# Side-chain replacements in a nanobody against an ArsR/SmtB regulator

The target was a metalloregulator ArsR/SmtB family transcription factor from Oscillibacter sp.

Target sequence: MIEQRQELNRVAGYFKVLSDCSRIRILTLLLNDEYCVNDLAACLGMSKSAVSHQLRILRSECLVKSHRVGKQVFYSISDTYVQETLTAGKKHILRYFGGGSNRNE

Starting nanobody, numbered sequentially: QVQLVESGGGVVQAGGSLRLSCAASGSDVYILSMAWYRQAPGNVRRLVAAIRVVSGTTNYEDSVRGRFTISRDNAENTVSLQMNSLKPEDTAIYYCNVRYFSRDEREVFESWGQGTQVTVSS

In silico complex, binder last:
């Protein structure tokens, strides 16, 4: 009972972190390649501080990981479960709302 | 939206070389990766080579590794495919593919070229 409640709270936290458009956009880019903060900020049209803040939140739930190359830190998706979750969500939305744009990414 | 202009296809003898080129243009877009696909008659479109813009990582279909080289011009958003030691099996329509982030629509999209024919005579 207590361990099952803690597991459910962790799962809810995971989806709470995913329930933000900026964080989903960052995750979608990271499915394509690894990026540093400067690249993500330039791509998204966001400030470096805003991107760093979002990455810290994503990292707290182990959705992204990082590694250092020289003075730069590059971010990537932690595992394939993140990709599967995003794909399942997109398939659900397309089934019920059917967009006219090319959203198969 | 990204527009693609392909060039460089044609007819060549087996063992010869061709260089395909694809220029990508668009306002308020960020190019993420560029690739070449090919489709032979009666077959599905298949990846030939891809390059990721930031990491520079390349990926090749096994049958072309060592013969084809994908490269990107840093200044022009142009991707090229140098095709050496061409074989009749390489005969296909070659398509440029670009994945990009649209700042206006705030989404990731793909664009495809119209295709350019490559024919390798024995």
């Amino acid at each position: 009972m207590i361990e099952q409640r803690q597991e459910l709270n962790r799962v809810a936290g995971y989806f709470k972190v995913l329930s933000d458009c900026s964080r989903i956009r960052i995750l979608t880019l990271l499915l394509n390649d690894e990026y540093c903060v400067n690249d993500l900020a330039a791509c998204l049209g966001m400030s470096k501080s805003a991107v760093s803040h979002q990455l810290r939140i994503l990292r707290s739930e182990c959705l992204v990981k990082s590694h250092r190359v020289g003075k730069q830190v590059f971010y990537s998706i932690s595992d394939t479960y993140v990709q599967e979750t995003l794909t399942a969500g997109k398939k659900h939305i397309l089934r019920y709302f059917g967009g006219g744009s090319n959203r198969n990414e | 939206q990204v527009q693609l202009v392909e060039s460089g296809g044609g007819v060549v003898q087996a063992g010869g070389s061709l260089r395909l080129s694809c220029a990508a243009s668009g306002s308020d877009v960020y190019i993420l990766s560029m690739a070449w696909y090919r489709q032979a008659p009666g077959n599905v479109r298949r990846l030939v080579a891809a390059i990721r813009v930031v990491s520079g990582t390349t990926n090749y279909e096994d049958s072309v590794r060592g013969r084809f080289t994908i490269s990107r011009d840093n200044a022009e958003n142009t991707v090229s495919l140098q095709m050496n030691s061409l074989k009749p099996e390489d005969t296909a329509i070659y398509y440029c593919n670009v994945r990009y982030f649209s700042r206006d629509e705030r989404e990731v999209f793909e664009s495809w070229g119209q295709g350019t024919q490559v024919t390798v005579s024995s």

All structures and changes in binding described here were computed, and none was checked by experiment.

## Tryptophan in place of Ser33, serine in place of Arg52

The starting nanobody served as the first template, the best design so far. Its Ser33 grazed target Asn32, while its Arg52 hydrogen-bonded to that residue's backbone and lay against target Asp33. As I read the prediction, this pair of replacements was a loss for binding. The mutant could not be placed reliably on the target, leaving each replacement's share unclear.

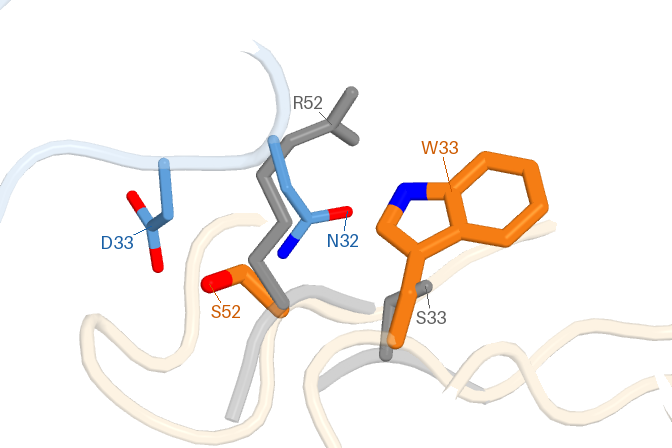
Tryptophan in place of Ser33 and serine in place of Arg52, overlaid on the template's pose near target Asn32 and Asp33, with old side chains gray, new ones orange and target residues blue. Throughout, dashed lines are the polar contacts of just the one model drawn; the text follows the consensus of the predictions, so the two can differ.

## Phenylalanine in place of Leu32

Binder Leu32, in CDR1, rested against target Leu29 and Asn32. Weaker binding was computed for phenylalanine here. No dependable pose emerged, but the ring may have been too bulky.

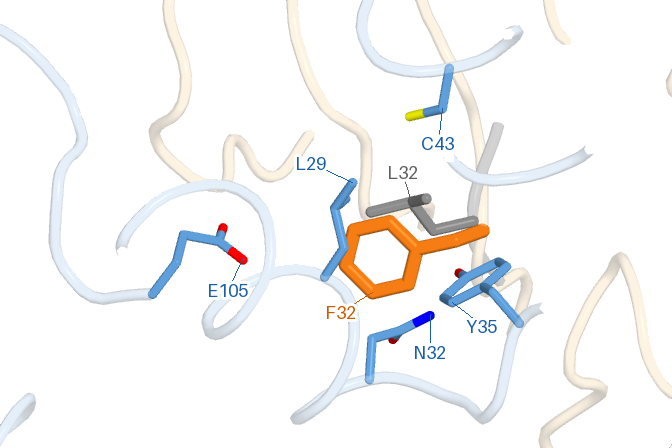
Phenylalanine in place of Leu32, overlaid near target Leu29, Asn32 and Tyr35.

## Leucine in place of Arg52

Binder Arg52 reached from CDR2 to target Asn32 and Asp33. With leucine there, binding was expected to be poorer. The new contacts were uncertain, though leucine offers neither a side-chain hydrogen bond nor a charge to complement the aspartate.

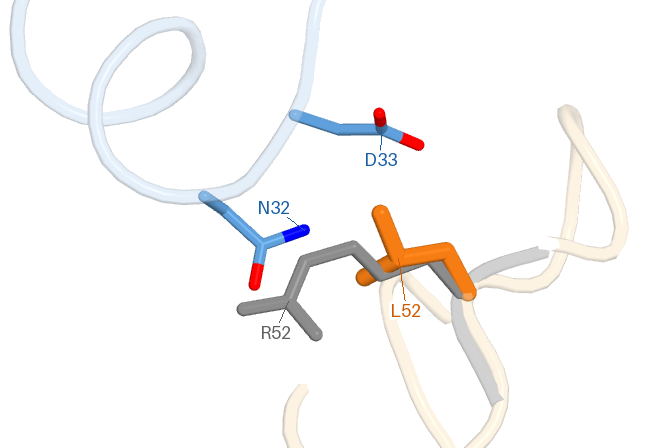
Leucine in place of Arg52, overlaid near target Asn32 and Asp33.

## Histidine in place of Leu32, alanine in place of Glu110

Binder Leu32 touched target Leu29 and Asn32, and binder Glu110 sat near the similarly charged target Glu105. In the model, this mutant seemed to bind less strongly than the template. Its pose was unresolved; a polar ring at a greasy contact may have outweighed any relief from repulsion.

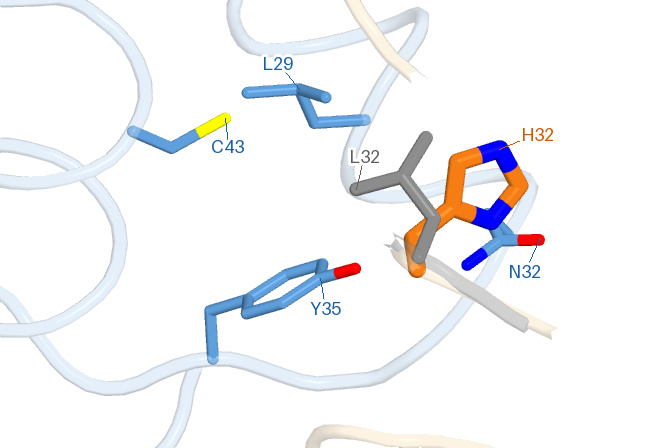
Histidine in place of Leu32, overlaid near target Leu29, Asn32 and Tyr35.

## Valine in place of Ser55

Binder Ser55, in CDR2, hydrogen-bonded to target Asp33 through both backbone and side chain. The predicted effect of valine was detrimental. No trustworthy structure resulted, but losing the hydroxyl was a plausible cause.

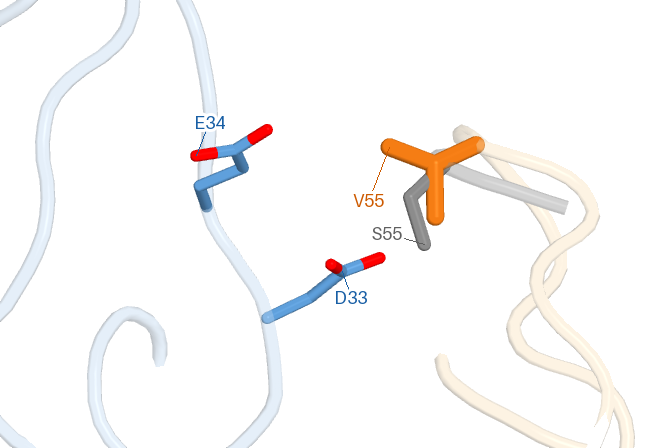
Valine in place of Ser55, overlaid near target Asp33 and Glu34.

## Methionine in place of Arg106

Binder Arg106, in CDR3, lay against target Arg25 despite their like charges, bonding to it through its own backbone. It also hydrogen-bonded to the backbone of target Leu44. I took the prediction for methionine as a loss for binding. The geometry was uncertain, but the Leu44 bond may have mattered more than the repulsion in this template.

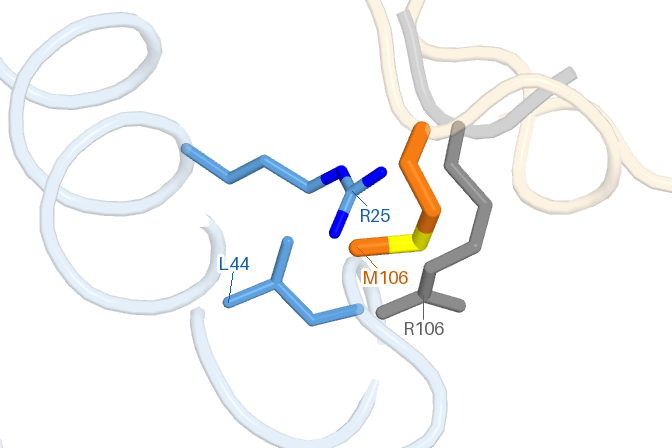
Methionine in place of Arg106, overlaid near target Arg25 and Leu44.

## Arginine in place of Tyr30, lysine in place of Arg52

Binder Tyr30, in CDR1, covered target Ala42 and Cys43, while binder Arg52 engaged target Asn32 and Asp33. The calculation gave weaker binding for the pair. Without a reliable pose, either lost aromatic packing or lysine's shorter reach could have been responsible.

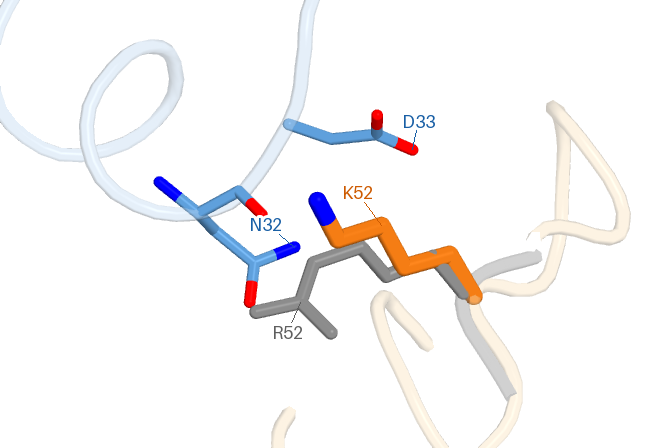
Lysine in place of Arg52, overlaid near target Asn32 and Asp33.

## Proline in place of Phe101, tyrosine in place of Arg103

In CDR3, Phe101 nestled among target Arg25, Leu29, Cys43 and Leu44, and binder Arg103 hydrogen-bonded to the backbone of target Ala42 and Cys43. With both replacements made, poorer binding was expected. The mutant's position was unclear; proline may have removed hydrophobic contact and distorted the loop.

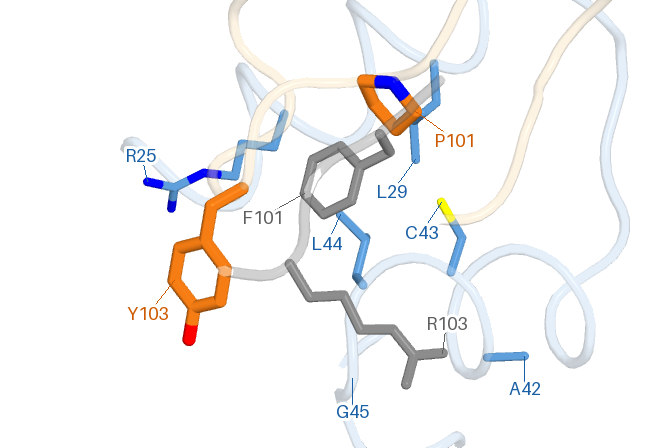
Proline in place of Phe101 and tyrosine in place of Arg103, overlaid near target Leu29, Ala42 and Cys43.

## Glutamine in place of Arg52, isoleucine in place of Val108

Binder Arg52 met target Asn32 and Asp33, and Val108 in CDR3 touched target Thr28. This mutant appeared, by prediction, to bind about as strongly as the template, which was retained.

Gln52 still touched target Asp33 but lacked the hydrogen bond, while Ile108 reached both target Thr28 and Leu29. Binder Leu32 and Phe101 lost contact with target Asn32 and Leu29, respectively, so gains and losses may have cancelled.

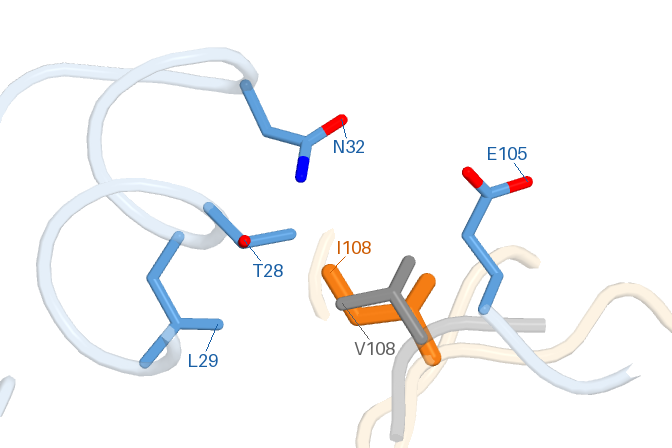
Isoleucine in place of Val108, beside target Thr28, Leu29 and Asn32.

## Serine in place of Arg52

Binder Arg52, the partner of target Asn32 and Asp33, now became serine without the accompanying tryptophan. The computed effect on binding was unfavorable. No pose was dependable, but serine was probably too short to keep those contacts.

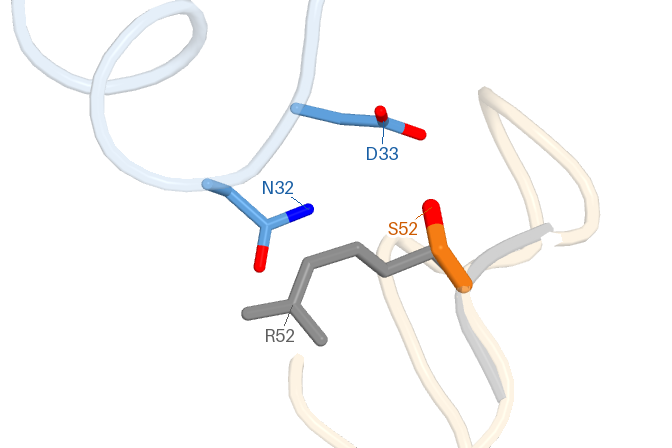
Serine in place of Arg52, overlaid near target Asn32 and Asp33.

## Serine in place of Val54, tyrosine in place of Arg103

Val54 in CDR2 lay against target Tyr35 and Asp39, and binder Arg103 bonded to the backbone of target Ala42 and Cys43. The way I saw it, the pair was a large predicted gain for binding, and this mutant became the template.

Ser54 hydrogen-bonded to target Asp39, while Tyr103 kept the bond to target Ala42 and leaned on Cys43. The nanobody shifted, so that its Tyr30 also touched and hydrogen-bonded to Asp39. Its Leu32 left target Leu29 and Asn32 for Tyr35, and its Arg52 lost the bond to Asn32. Hydroxyls probably suited the aspartate better than valine's methyl groups had, although neither replacement was tested alone.

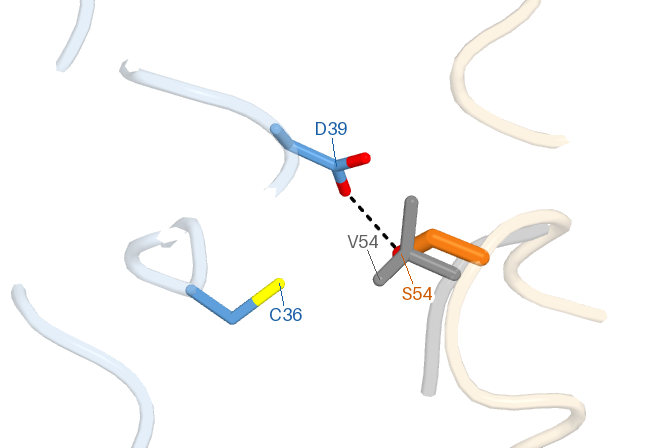
Serine in place of Val54 near target Cys36 and Asp39, with the old binder overlaid on the new pose.

## Asparagine in place of Tyr30

Binder Tyr30 now bonded to target Asp39 and stretched along its helix to Ala42 and Cys43. Much weaker binding was computed for asparagine. The mutant had no convincing pose; the short amide presumably could not match tyrosine's reach or packing surface.

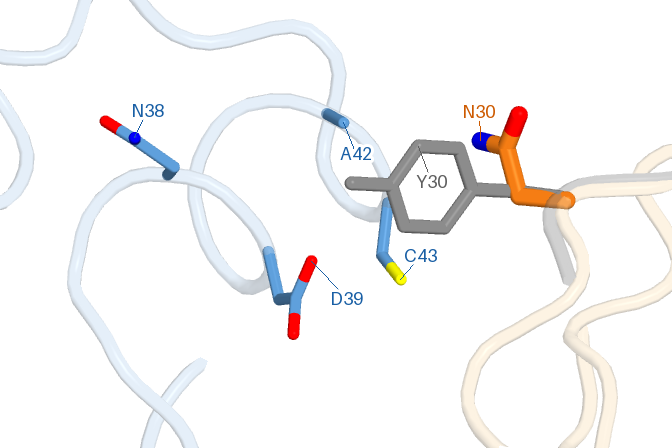
Asparagine in place of Tyr30, overlaid near target Asp39, Ala42 and Cys43.

## Isoleucine in place of Thr57

Thr57 in CDR2 only brushed target Val69 and Phe74. With isoleucine there, binding was expected to be better, and the replacement joined the template. Ile57 settled against Val69, Gln72 and Phe74 on the target's strands, where a larger nonpolar side chain probably covered the mostly hydrophobic patch more fully.

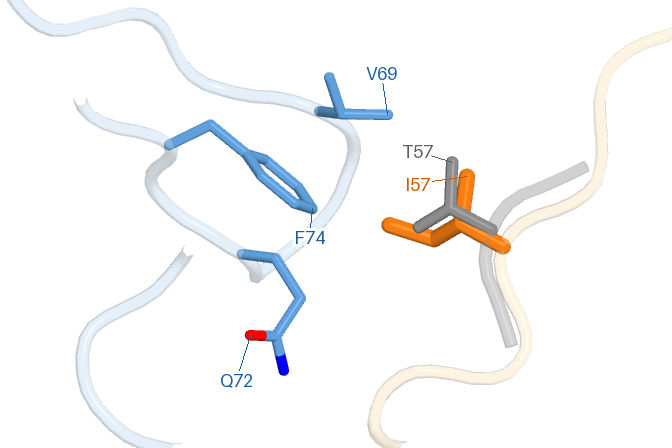
Isoleucine in place of Thr57, beside target Val69, Gln72 and Phe74.

## Arginine in place of Ser54, tyrosine in place of Phe101

Binder Ser54 bonded to target Asp39, and binder Phe101 rested on target Leu29 and Cys43. The modelled mutant seemed to bind far less strongly than the template. It docked differently, with Arg54 against target His67 and Tyr101 against target Val69, Gln72 and Phe74. Arginine's bulk, tyrosine's hydroxyl or both may have been incompatible with the previous fit.

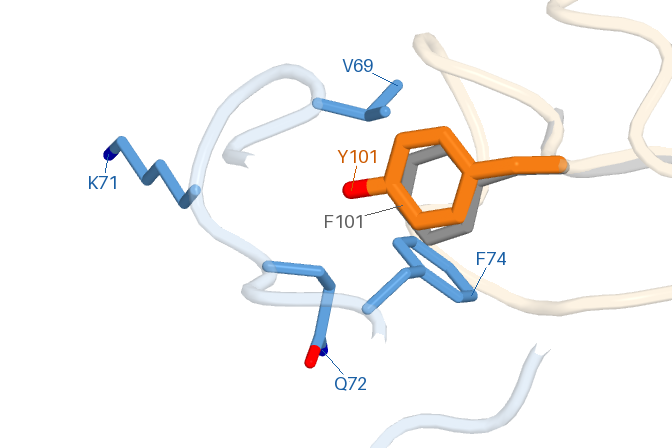
Tyrosine in place of Phe101 near target Val69, Gln72 and Phe74, with the old binder overlaid on the new pose.

## Glycine in place of Arg106

In this template, binder Arg106 merely sat near the positive charge of target Arg25. The predicted effect of glycine was neutral, and the template stood. Gly106 made no consistent target contact. The arginine's hydrogen bonds had already gone, which may explain why glycine was tolerated when methionine earlier was not.

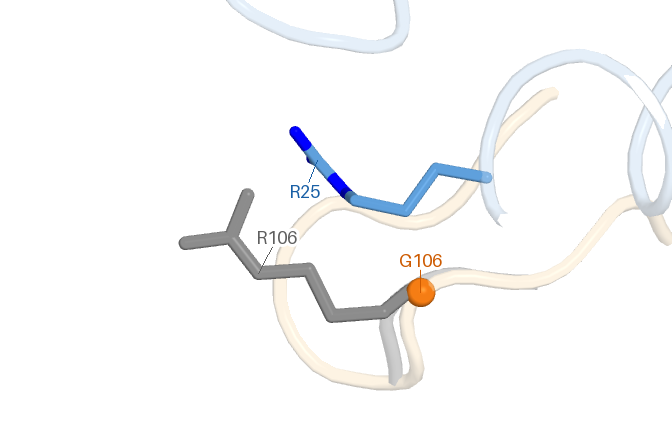
Glycine in place of Arg106, near target Arg25.

## Phenylalanine in place of Leu32, tyrosine in place of Ile57

Binder Leu32 touched target Tyr35 and Asp39, while binder Ile57 covered target Val69, Gln72 and Phe74. To my eye, the prediction marked a large loss for binding. Phe32 added a contact with target Cys43, but Tyr57 kept only target Val69. The rings may have fitted less well than the branched aliphatic side chains.

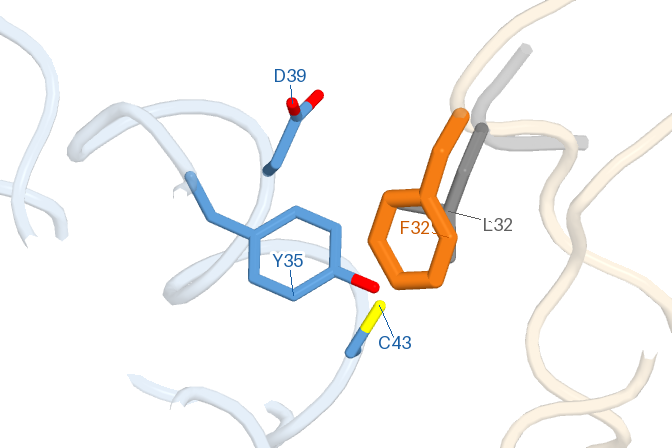
Phenylalanine in place of Leu32, beside target Tyr35, Asp39 and Cys43.

## Glutamine in place of Arg52, threonine in place of Ser54

Binder Arg52 now formed a salt bridge with target Asp33, bonded to the backbone of target Glu34 and touched target Phe74. Binder Ser54 bonded to target Asp39. Weaker binding was computed for the pair.

Thr54 kept its hydrogen bond, but Gln52 only skimmed Phe74, and binder Arg99 also lost its salt bridge to Asp33. Lost charge pairing was the likelier cause.

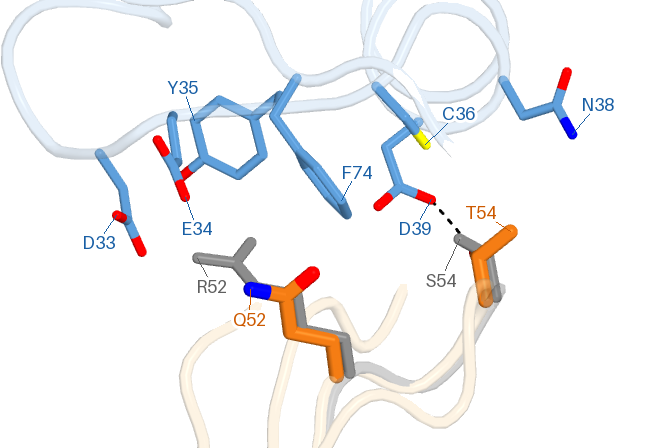
Glutamine in place of Arg52 and threonine in place of Ser54, near target Asp33, Glu34, Asp39 and Phe74.

## What the predictions favored

The best design carried serine in place of Val54, isoleucine in place of Thr57 and tyrosine in place of Arg103. It was predicted to bind far better than the starting nanobody, with moderate confidence in its modelled interface.

Final sequence: QVQLVESGGGVVQAGGSLRLSCAASGSDVYILSMAWYRQAPGNVRRLVAAIRVSSGITNYEDSVRGRFTISRDNAENTVSLQMNSLKPEDTAIYYCNVRYFSYDEREVFESWGQGTQVTVSS

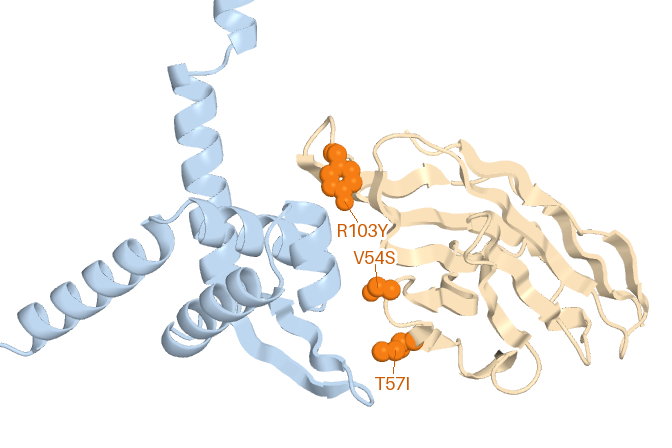
The final complex, with the target pale blue, the binder pale orange and the replaced side chains as orange spheres.

The predictions favored hydroxyl groups around target Asp39, from binder Tyr30 and a small residue like Ser54, and positive charge at target Asp33, from binder Arg52 and Arg99. They also favored an aliphatic side chain like Ile57 against target Val69 and Phe74. Binder Leu32 on target Tyr35, with the binder's Phe101 and Tyr103 rings around target Cys43, completed the main interface, while the side chain of binder Arg106 appeared dispensable in the final pose.

On the binder, the predictions argued against shortening Tyr30, removing Arg52's charge, or putting a ring at position 32 or valine at 55. Arginine at 54, tyrosine at 57 and proline or tyrosine at 101 also looked unfavorable, though each was tested only alongside another replacement.